Side-chain swaps in an antibody Fv against 3-hydroxyacyl-CoA dehydrogenase

The target was 3-hydroxyacyl-CoA dehydrogenase from Enterobacteriaceae: MSCCWRLEGETALALSIKHHRPVVVYDLCASDTVVLAAAATNAPAATDKAVHYFQQQGKKVLRIADYPGLLVWRTVAMLINEALDAVQKGVASPQDVDTAMRLGVNYPHGPLAWGERLGWRRVLQLLENLQHHYGEERYRPSSLLRQKALMEKHHEQ

The starting Fv, with VH and VL each numbered sequentially: VH: QVQLQETGGGLVQPGGSMKISCVTSGFTLSSSDMSWVRQSPGKGLEWVAEIWAELFFGTTYYAPSVKGRFTVSRDDSQNMVYLQMNNLRAEDTGIYYCAQTNPRYQSLDYWGQGTTVTVSS VL: DIVLTQTPLTLPVSPGQRATISCRASQSLTAAKYNLLNWYQQKPGQPPKLLVHAASKLESGVPARFSGSGSGTDFTLTIHPVEPEDFATYYCQQFLQDPYTFGGGTKLEIK

The predicted pose of the binder on its target:
Amino acid sequence: MSCCWRLEGETALALSIKHHRPVVVYDLCASDTVVLAAAATNAPAATDKAVHYFQQQGKKVLRIADYPGLLVWRTVAMLINEALDAVQKGVASPQDVDTAMRLGVNYPHGPLAWGERLGWRRVLQLLENLQHHYGEERYRPSSLLRQKALMEKHHEQ
Amino acid sequence: QVQLQETGGGLVQPGGSMKISCVTSGFTLSSSDMSWVRQSPGKGLEWVAEIWAELFFGTTYYAPSVKGRFTVSRDDSQNMVYLQMNNLRAEDTGIYYCAQTNPRYQSLDYWGQGTTVTVSS
Amino acid sequence: DIVLTQTPLTLPVSPGQRATISCRASQSLTAAKYNLLNWYQQKPGQPPKLLVHAASKLESGVPARFSGSGSGTDFTLTIHPVEPEDFATYYCQQFLQDPYTFGGGTKLEIK
């Protein structure tokens, strides 16, 4: 049984099929709460074992549907994308966006810092998975996100 | 009451490895960003590494001077933060502090007492 | 890397007088009209202690005799009047961009 947190945002079902084994994916909603989705192909015992594992650590487990990025990762990725869209449109500089979000709106770190630390390619992959899964325009990656992800890949080579 | 206590420092030869620890209490570690900062007479204060709260996936940052050699990690269930230091150099000598980081101001709001790492032949 | 230069290196002052400590940045620390600089106090044998965040905002429990000001590249920490417990080393720290660098320190000494 595999229990994994995937920043790329693949569904538990997709990972289960790809790796030929039971998969759950999870996300943190609060310090004591785990949000968990299980692949539809899991044997119930495999899913129950994963739930028990988190409960033994003192976590509350909330089961949700198997969506890319679950709750927290999806929200973070969408905010990063919206911040990049604002930068692309000339509304504000990257440093101004993050400063305004930290000091004006009381966000931790700011969305540009989130993207830099989490990885532009990971954010892009999640939004592409969401766009593929739902087909909704709100998940369309901004041009600047695509540019940053490409530059990230180039520097790693 | 926020308390931080570093342990595990000491003397190590150049090229050697050492792991130092930070015991935390009085706050929810899993909800906190934590940093390692070092201080030496020659270089002053230097931000070495940072690990973000679990809500932001525990992502890490390293100063260029230590990237590839140092690894920060956390064990929230045991209220512990760690710094694994490999391929140590003389310039890594100093007092190592763990600190609770405020992600709004990138300020170090609470500091431990520090543990001394000496890299010498 | 953003370099922070503190002057003076050592500041002798008598209790009751005004102390002014300067921090100059190699580039502007102003973004979205906020000033991205913090100040710390360090006494011998102790870790640093946060005094001021965002250039001018005093931390809870910090006496009103401390004040921070400045913008752009030039920032000051002022202590008036200086009390015996204020003799320590003071550091500025920028948070505009990583690595989040510190100044070299100013040692406040009894005159």

Every structure and binding outcome here came from prediction, and nothing was measured.

The first variant put valine in place of VL Ala31, in CDR-L1, and predicted binding fell steeply from the starting design, which served as the reference. The alanine had rested against the target's Thr99, whereas with valine the Fv could not be placed reliably on the target. Perhaps there was room for a methyl group but not for a branched side chain.

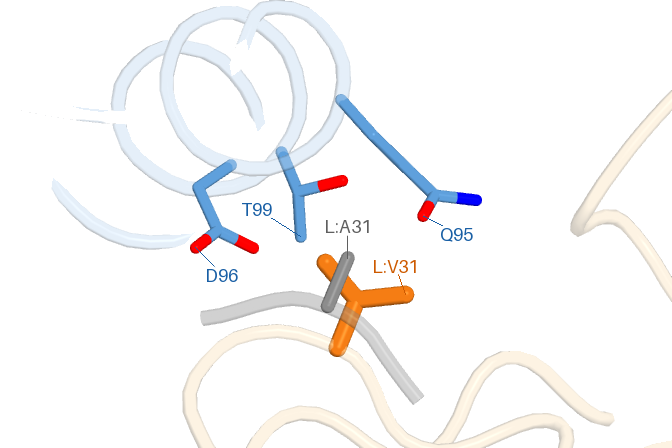
Valine (orange) in place of VL Ala31 (gray), with target residues Gln95, Asp96 and Thr99 (blue). Here and below, any dashes link polar atoms that lie close in one sampled model; some don't hold up in repeat predictions, and the text doesn't count them.

With leucine in place of the same VL Ala31, the binder was predicted to hold the target far less firmly. Again no dependable complex emerged. Leucine branches one carbon farther out than valine, so the likely trouble in both was simply added bulk beside target Thr99. Alanine stayed.

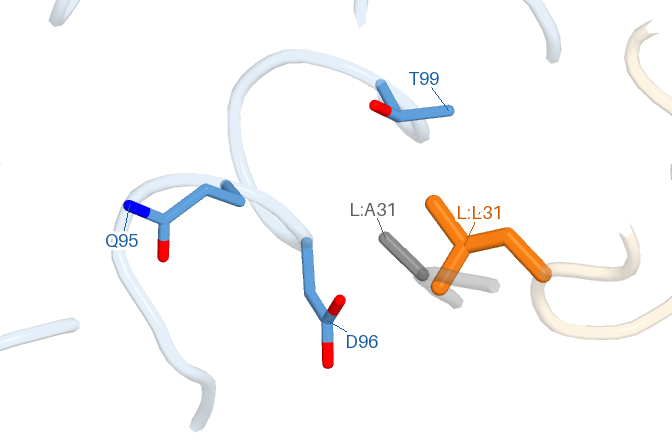
Leucine in place of VL Ala31, with target Gln95, Asp96 and Thr99.

As I read it, glycine in place of VH Phe56, in CDR-H2, was a loss for predicted binding. The ring had lain against target Pro108 and Trp114, while glycine only grazed target His109 and Trp114. VH Phe57 picked up a contact with that tryptophan, but VH Trp52 lost target Ala113 and VH Pro103 lost target Pro108. Removing the side chain probably left this patch underfilled and the loop more flexible, and the swap was dropped.

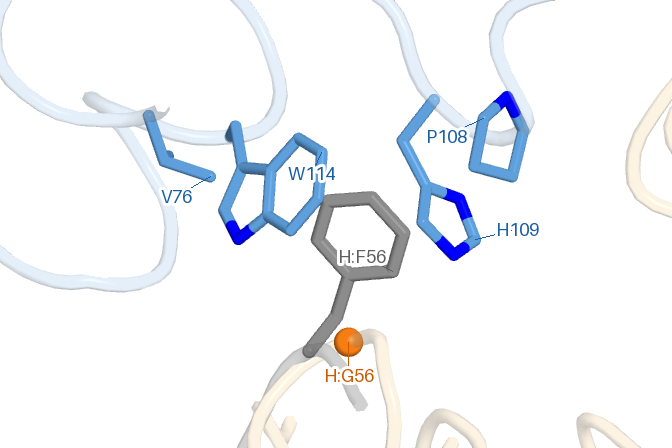
Glycine in place of VH Phe56, with target Val76, Pro108, His109 and Trp114.

When it came to leucine in place of VH Trp52, also in CDR-H2, modelled binding got much worse. The tryptophan had hydrogen-bonded to target His109 and packed against that residue and target Ala113, Trp114 and Arg117. The leucine variant gave no trustworthy arrangement to inspect. Leucine is hydrophobic but lacks both the broad face and the NH of an indole, so hydrophobicity alone seemed insufficient.

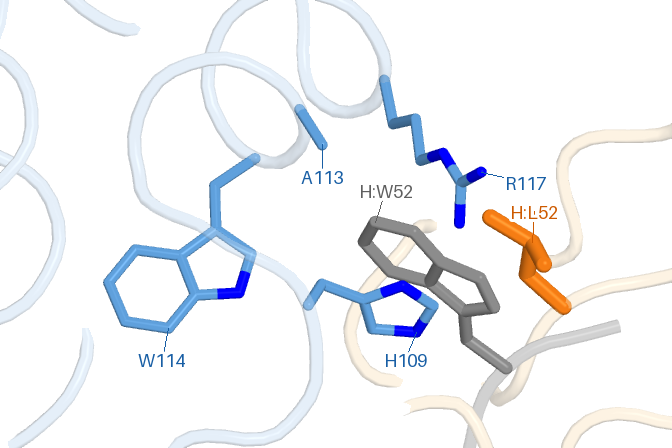
Leucine in place of VH Trp52, with target His109, Ala113, Trp114 and Arg117.

Against the reference, the variant with threonine in place of VH Trp52 was expected to be much the weaker binder. Its position on the target was also uncertain. Threonine can form hydrogen bonds, but it was presumably too short to span the target surface from His109 to Arg117. The starting design remained the reference.

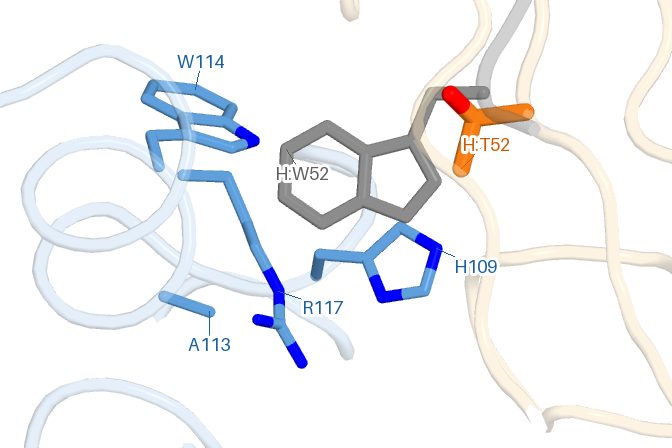
Threonine in place of VH Trp52, with target His109, Ala113, Trp114 and Arg117.

Serine in place of VL Phe95, in CDR-L3, moved predicted binding in neither direction. This position hydrogen-bonded to target Arg102 through its backbone, and serine kept that bond, which probably explains why the ring was dispensable. Elsewhere, VH Gln106 gained a hydrogen bond to target His109 and VH Thr59 lost contact with target Leu118. The swap was not carried forward.

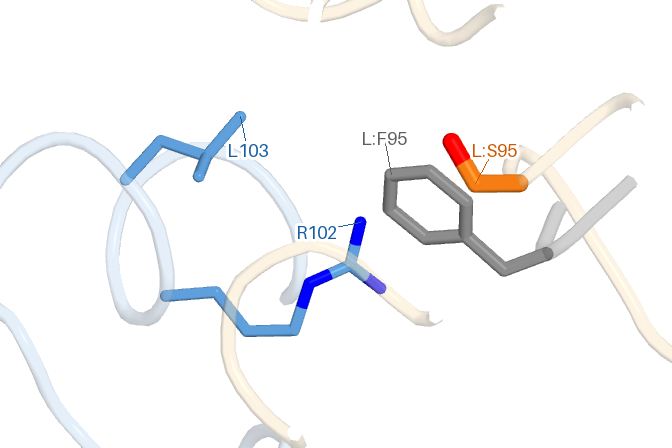
Serine in place of VL Phe95, with target Arg102 and Leu103.

With tryptophan in place of VH Phe57, in CDR-H2, the binder was computed to hold the target more firmly. Phenylalanine had sat among the target's Trp5, Leu7, Trp73 and Leu118. Tryptophan gave up the first of these, kept the rest, reached target Arg6, Val72 and Val76, and hydrogen-bonded to target Asp27. A largely hydrophobic pocket with a carboxylate nearby would suit an indole, which brings both extra surface and a donor. Although VL Gln97 lost its hydrogen bond to target Gln95, this variant became the reference.

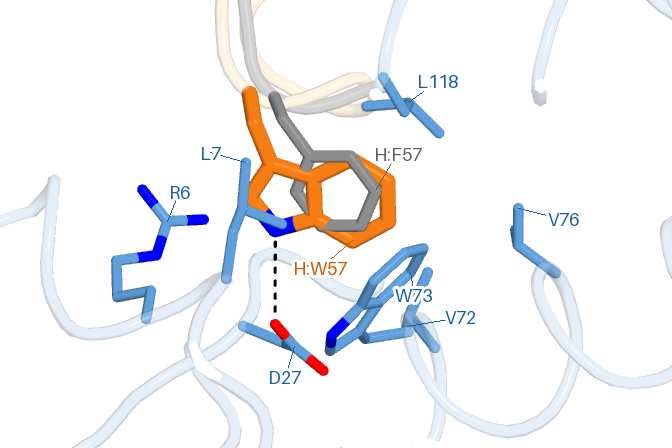
Tryptophan in place of VH Phe57, with target Arg6, Leu7, Asp27, Val72, Trp73, Val76 and Leu118.

To my eye, methionine in place of VH Trp52 was a heavy loss for predicted binding. In the new reference, the tryptophan still covered target His109, Ala113, Trp114 and Arg117, though without its earlier hydrogen bond. Methionine yielded no credible docking, which suggested that a long, flexible chain could not substitute for a rigid, flat ring.

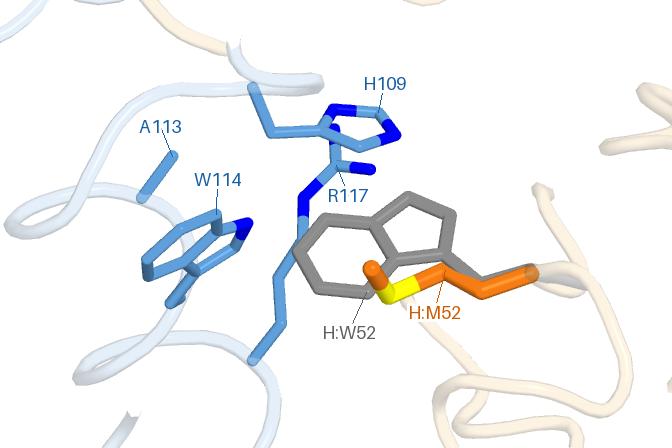
Methionine in place of VH Trp52, with target His109, Ala113, Trp114 and Arg117.

As for valine in place of VH Trp52, computed binding got far worse. The complex was again too uncertain to show what became of the packing around target Trp114. Leucine, threonine, methionine and valine are all smaller than tryptophan and none is aromatic, so I inferred that the size and shape of the indole mattered here. The reference kept it.

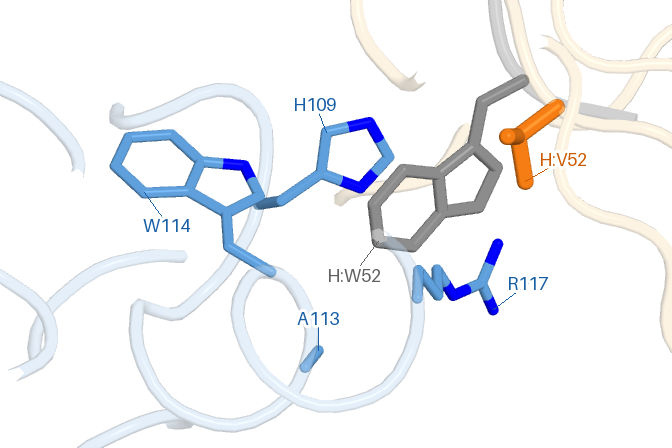
Valine in place of VH Trp52, with target His109, Ala113, Trp114 and Arg117.

Compared with the reference, the variant with asparagine in place of VL Tyr100, in CDR-L3, was predicted to be the stronger binder. The tyrosine had only brushed target Arg102 and Arg117, and asparagine made no consistent contact. VH Trp57 gained packing against target Asp27, but VH Asp33 and VH Pro103 lost hydrogen bonds to target His109, and the proline also came away from target Pro108. These contacts did not explain the gain. The swap joined VH Trp57 in the reference.

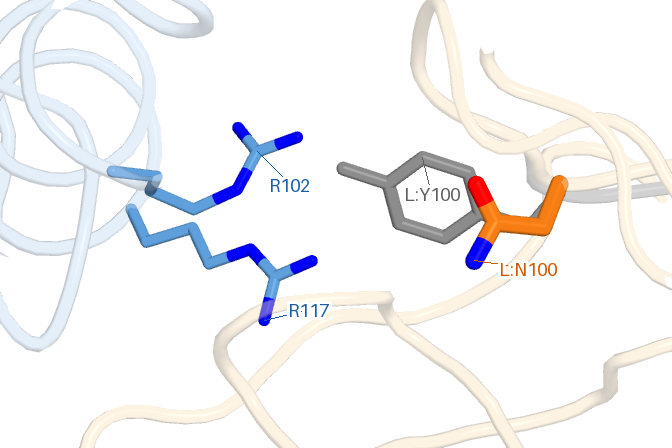
Asparagine in place of VL Tyr100, with target Arg102 and Arg117.

Aspartate in place of VH Phe56 sent predicted binding upward. In the reference, the ring had touched target Pro108, His109 and Trp114. Aspartate stayed against the histidine and formed a hydrogen bond to the tryptophan. Around it, VH Asp33 regained its bond to target His109, VH Trp52 packed against target Ala113, and VH Glu54 formed a salt bridge with target Lys59. Taken with the glycine result, this suggested that the position benefited from a side chain, and that an acceptor for the target's indole NH served better than a phenyl ring. This variant became the reference.

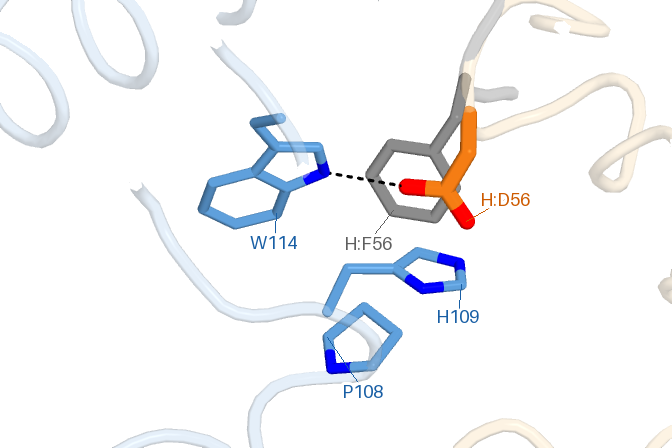
Aspartate in place of VH Phe56, with target Pro108, His109 and Trp114.

With arginine in place of VH Gln106, in CDR-H3, the binder was expected to hold the target about as firmly as before. Glutamine had made only glancing contact with target Arg102, and arginine brought a positive charge close to target Arg117. The contacts just gained by VH Asp33, VH Trp52 and VH Glu54 disappeared as well. The contacts therefore looked worse than the outcome, a caution against leaning on any one of them. Glutamine stayed.

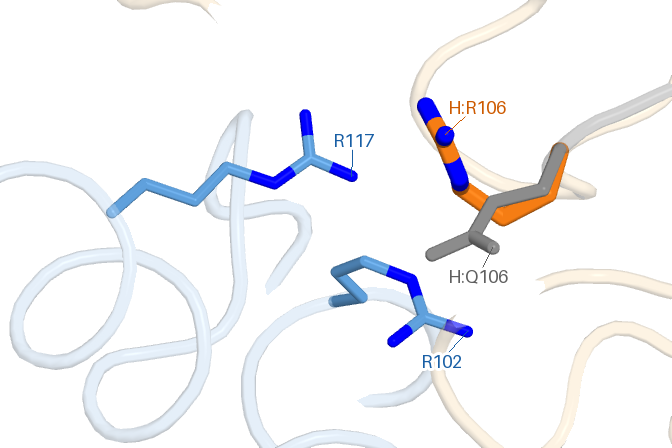
Arginine in place of VH Gln106, with target Arg102 and Arg117.

The way I saw it, lysine in place of VH Ser31, in CDR-H1, was a large loss for modelled binding. Neither residue touched the target consistently. VH Asp33 lost its hydrogen bond to target His109, and VH Glu54 lost both a backbone hydrogen bond to target Arg6 and its packing against target Leu28, which VH Trp57 now touched. The added positive charge may have disturbed those acidic binder residues, but the contacts did not readily account for so large a drop. The swap was discarded.

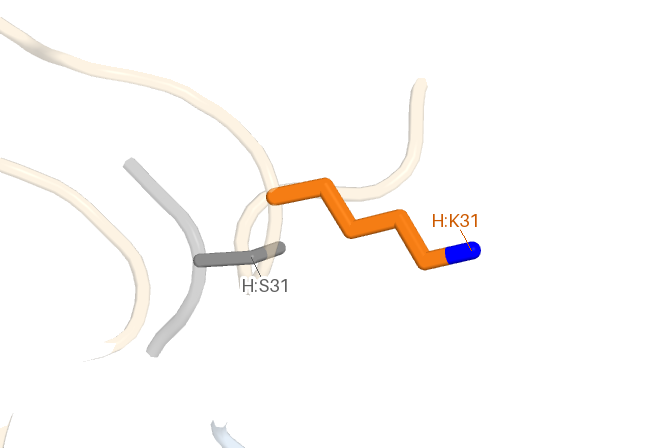
Lysine in place of VH Ser31, with no target residue near enough to be drawn.

When it came to aspartate in place of VL Tyr34, in CDR-L1, predicted binding worsened sharply. The tyrosine had lain against target Thr99 and Leu103 and hydrogen-bonded to the backbone of that leucine. With aspartate, no convincing binding mode appeared. A short, charged side chain probably could neither cover this partly hydrophobic stretch of helix nor reach its backbone, and tyrosine was retained.

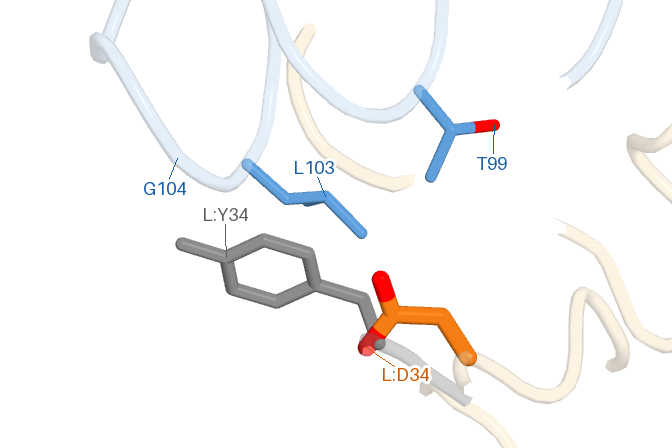
Aspartate in place of VL Tyr34, with target Thr99, Leu103 and Gly104.

Set against the reference, the variant with phenylalanine back in place of VH Trp57 was predicted to be the weaker binder. The smaller ring kept target Arg6, Leu7, Trp73, Val76 and Leu118, but lost target Val72 and both the packing and the hydrogen bond with target Asp27. The salt bridge from VH Glu54 to target Lys59 and the bond from VH Asp56 to target Trp114 went too. Tryptophan was thus favored in this background as well, perhaps partly because it steadied its neighbors in the loop, and it stayed.

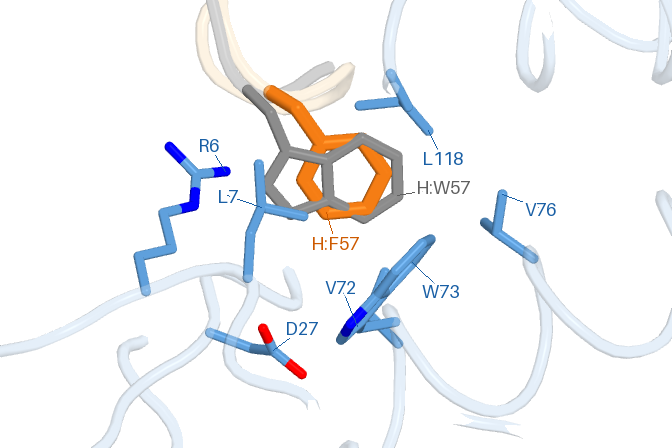
Phenylalanine in place of VH Trp57, with target Arg6, Leu7, Asp27, Val72, Trp73, Val76 and Leu118.

The best design overall carried aspartate in place of VH Phe56, tryptophan in place of VH Phe57 and asparagine in place of VL Tyr100. It was predicted to bind far better than the starting Fv, and its interface was modelled with confidence.

Its sequence was: VH: QVQLQETGGGLVQPGGSMKISCVTSGFTLSSSDMSWVRQSPGKGLEWVAEIWAELDWGTTYYAPSVKGRFTVSRDDSQNMVYLQMNNLRAEDTGIYYCAQTNPRYQSLDYWGQGTTVTVSS VL: DIVLTQTPLTLPVSPGQRATISCRASQSLTAAKYNLLNWYQQKPGQPPKLLVHAASKLESGVPARFSGSGSGTDFTLTIHPVEPEDFATYYCQQFLQDPNTFGGGTKLEIK

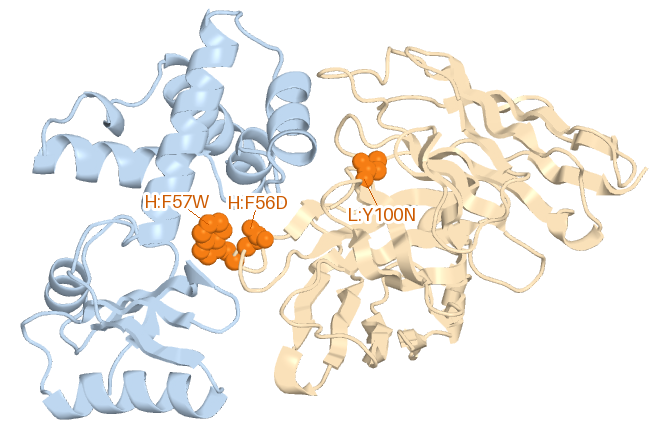
The whole final complex, with the target in pale blue, the binder in pale orange, and VH Asp56, VH Trp57 and VL Asn100 as orange spheres.

Against this target, the predictions favored a binder built around CDR-H2. That meant tryptophan at VH 52 to cover target His109, Ala113, Trp114 and Arg117, aspartate at VH 56 to accept a hydrogen bond from target Trp114, and tryptophan at VH 57 to fill the hydrophobic pocket while bonding to target Asp27. In CDR-L1 they favored a small alanine at VL 31 and a tyrosine at VL 34 along the target helix bearing Thr99 and Leu103. Asparagine was preferred to tyrosine at VL 100 for no evident reason, while VL 95 and VH 106 each tolerated the one swap tried. VH Glu50 and VL Asp98 formed salt bridges with target Arg117, and VH Arg104 bonded to target Leu103 and Asn106, though these were never varied. The predictions argued against smaller, nonaromatic residues at VH 52, glycine at VH 56, extra bulk at VL 31, aspartate at VL 34 and lysine at VH 31.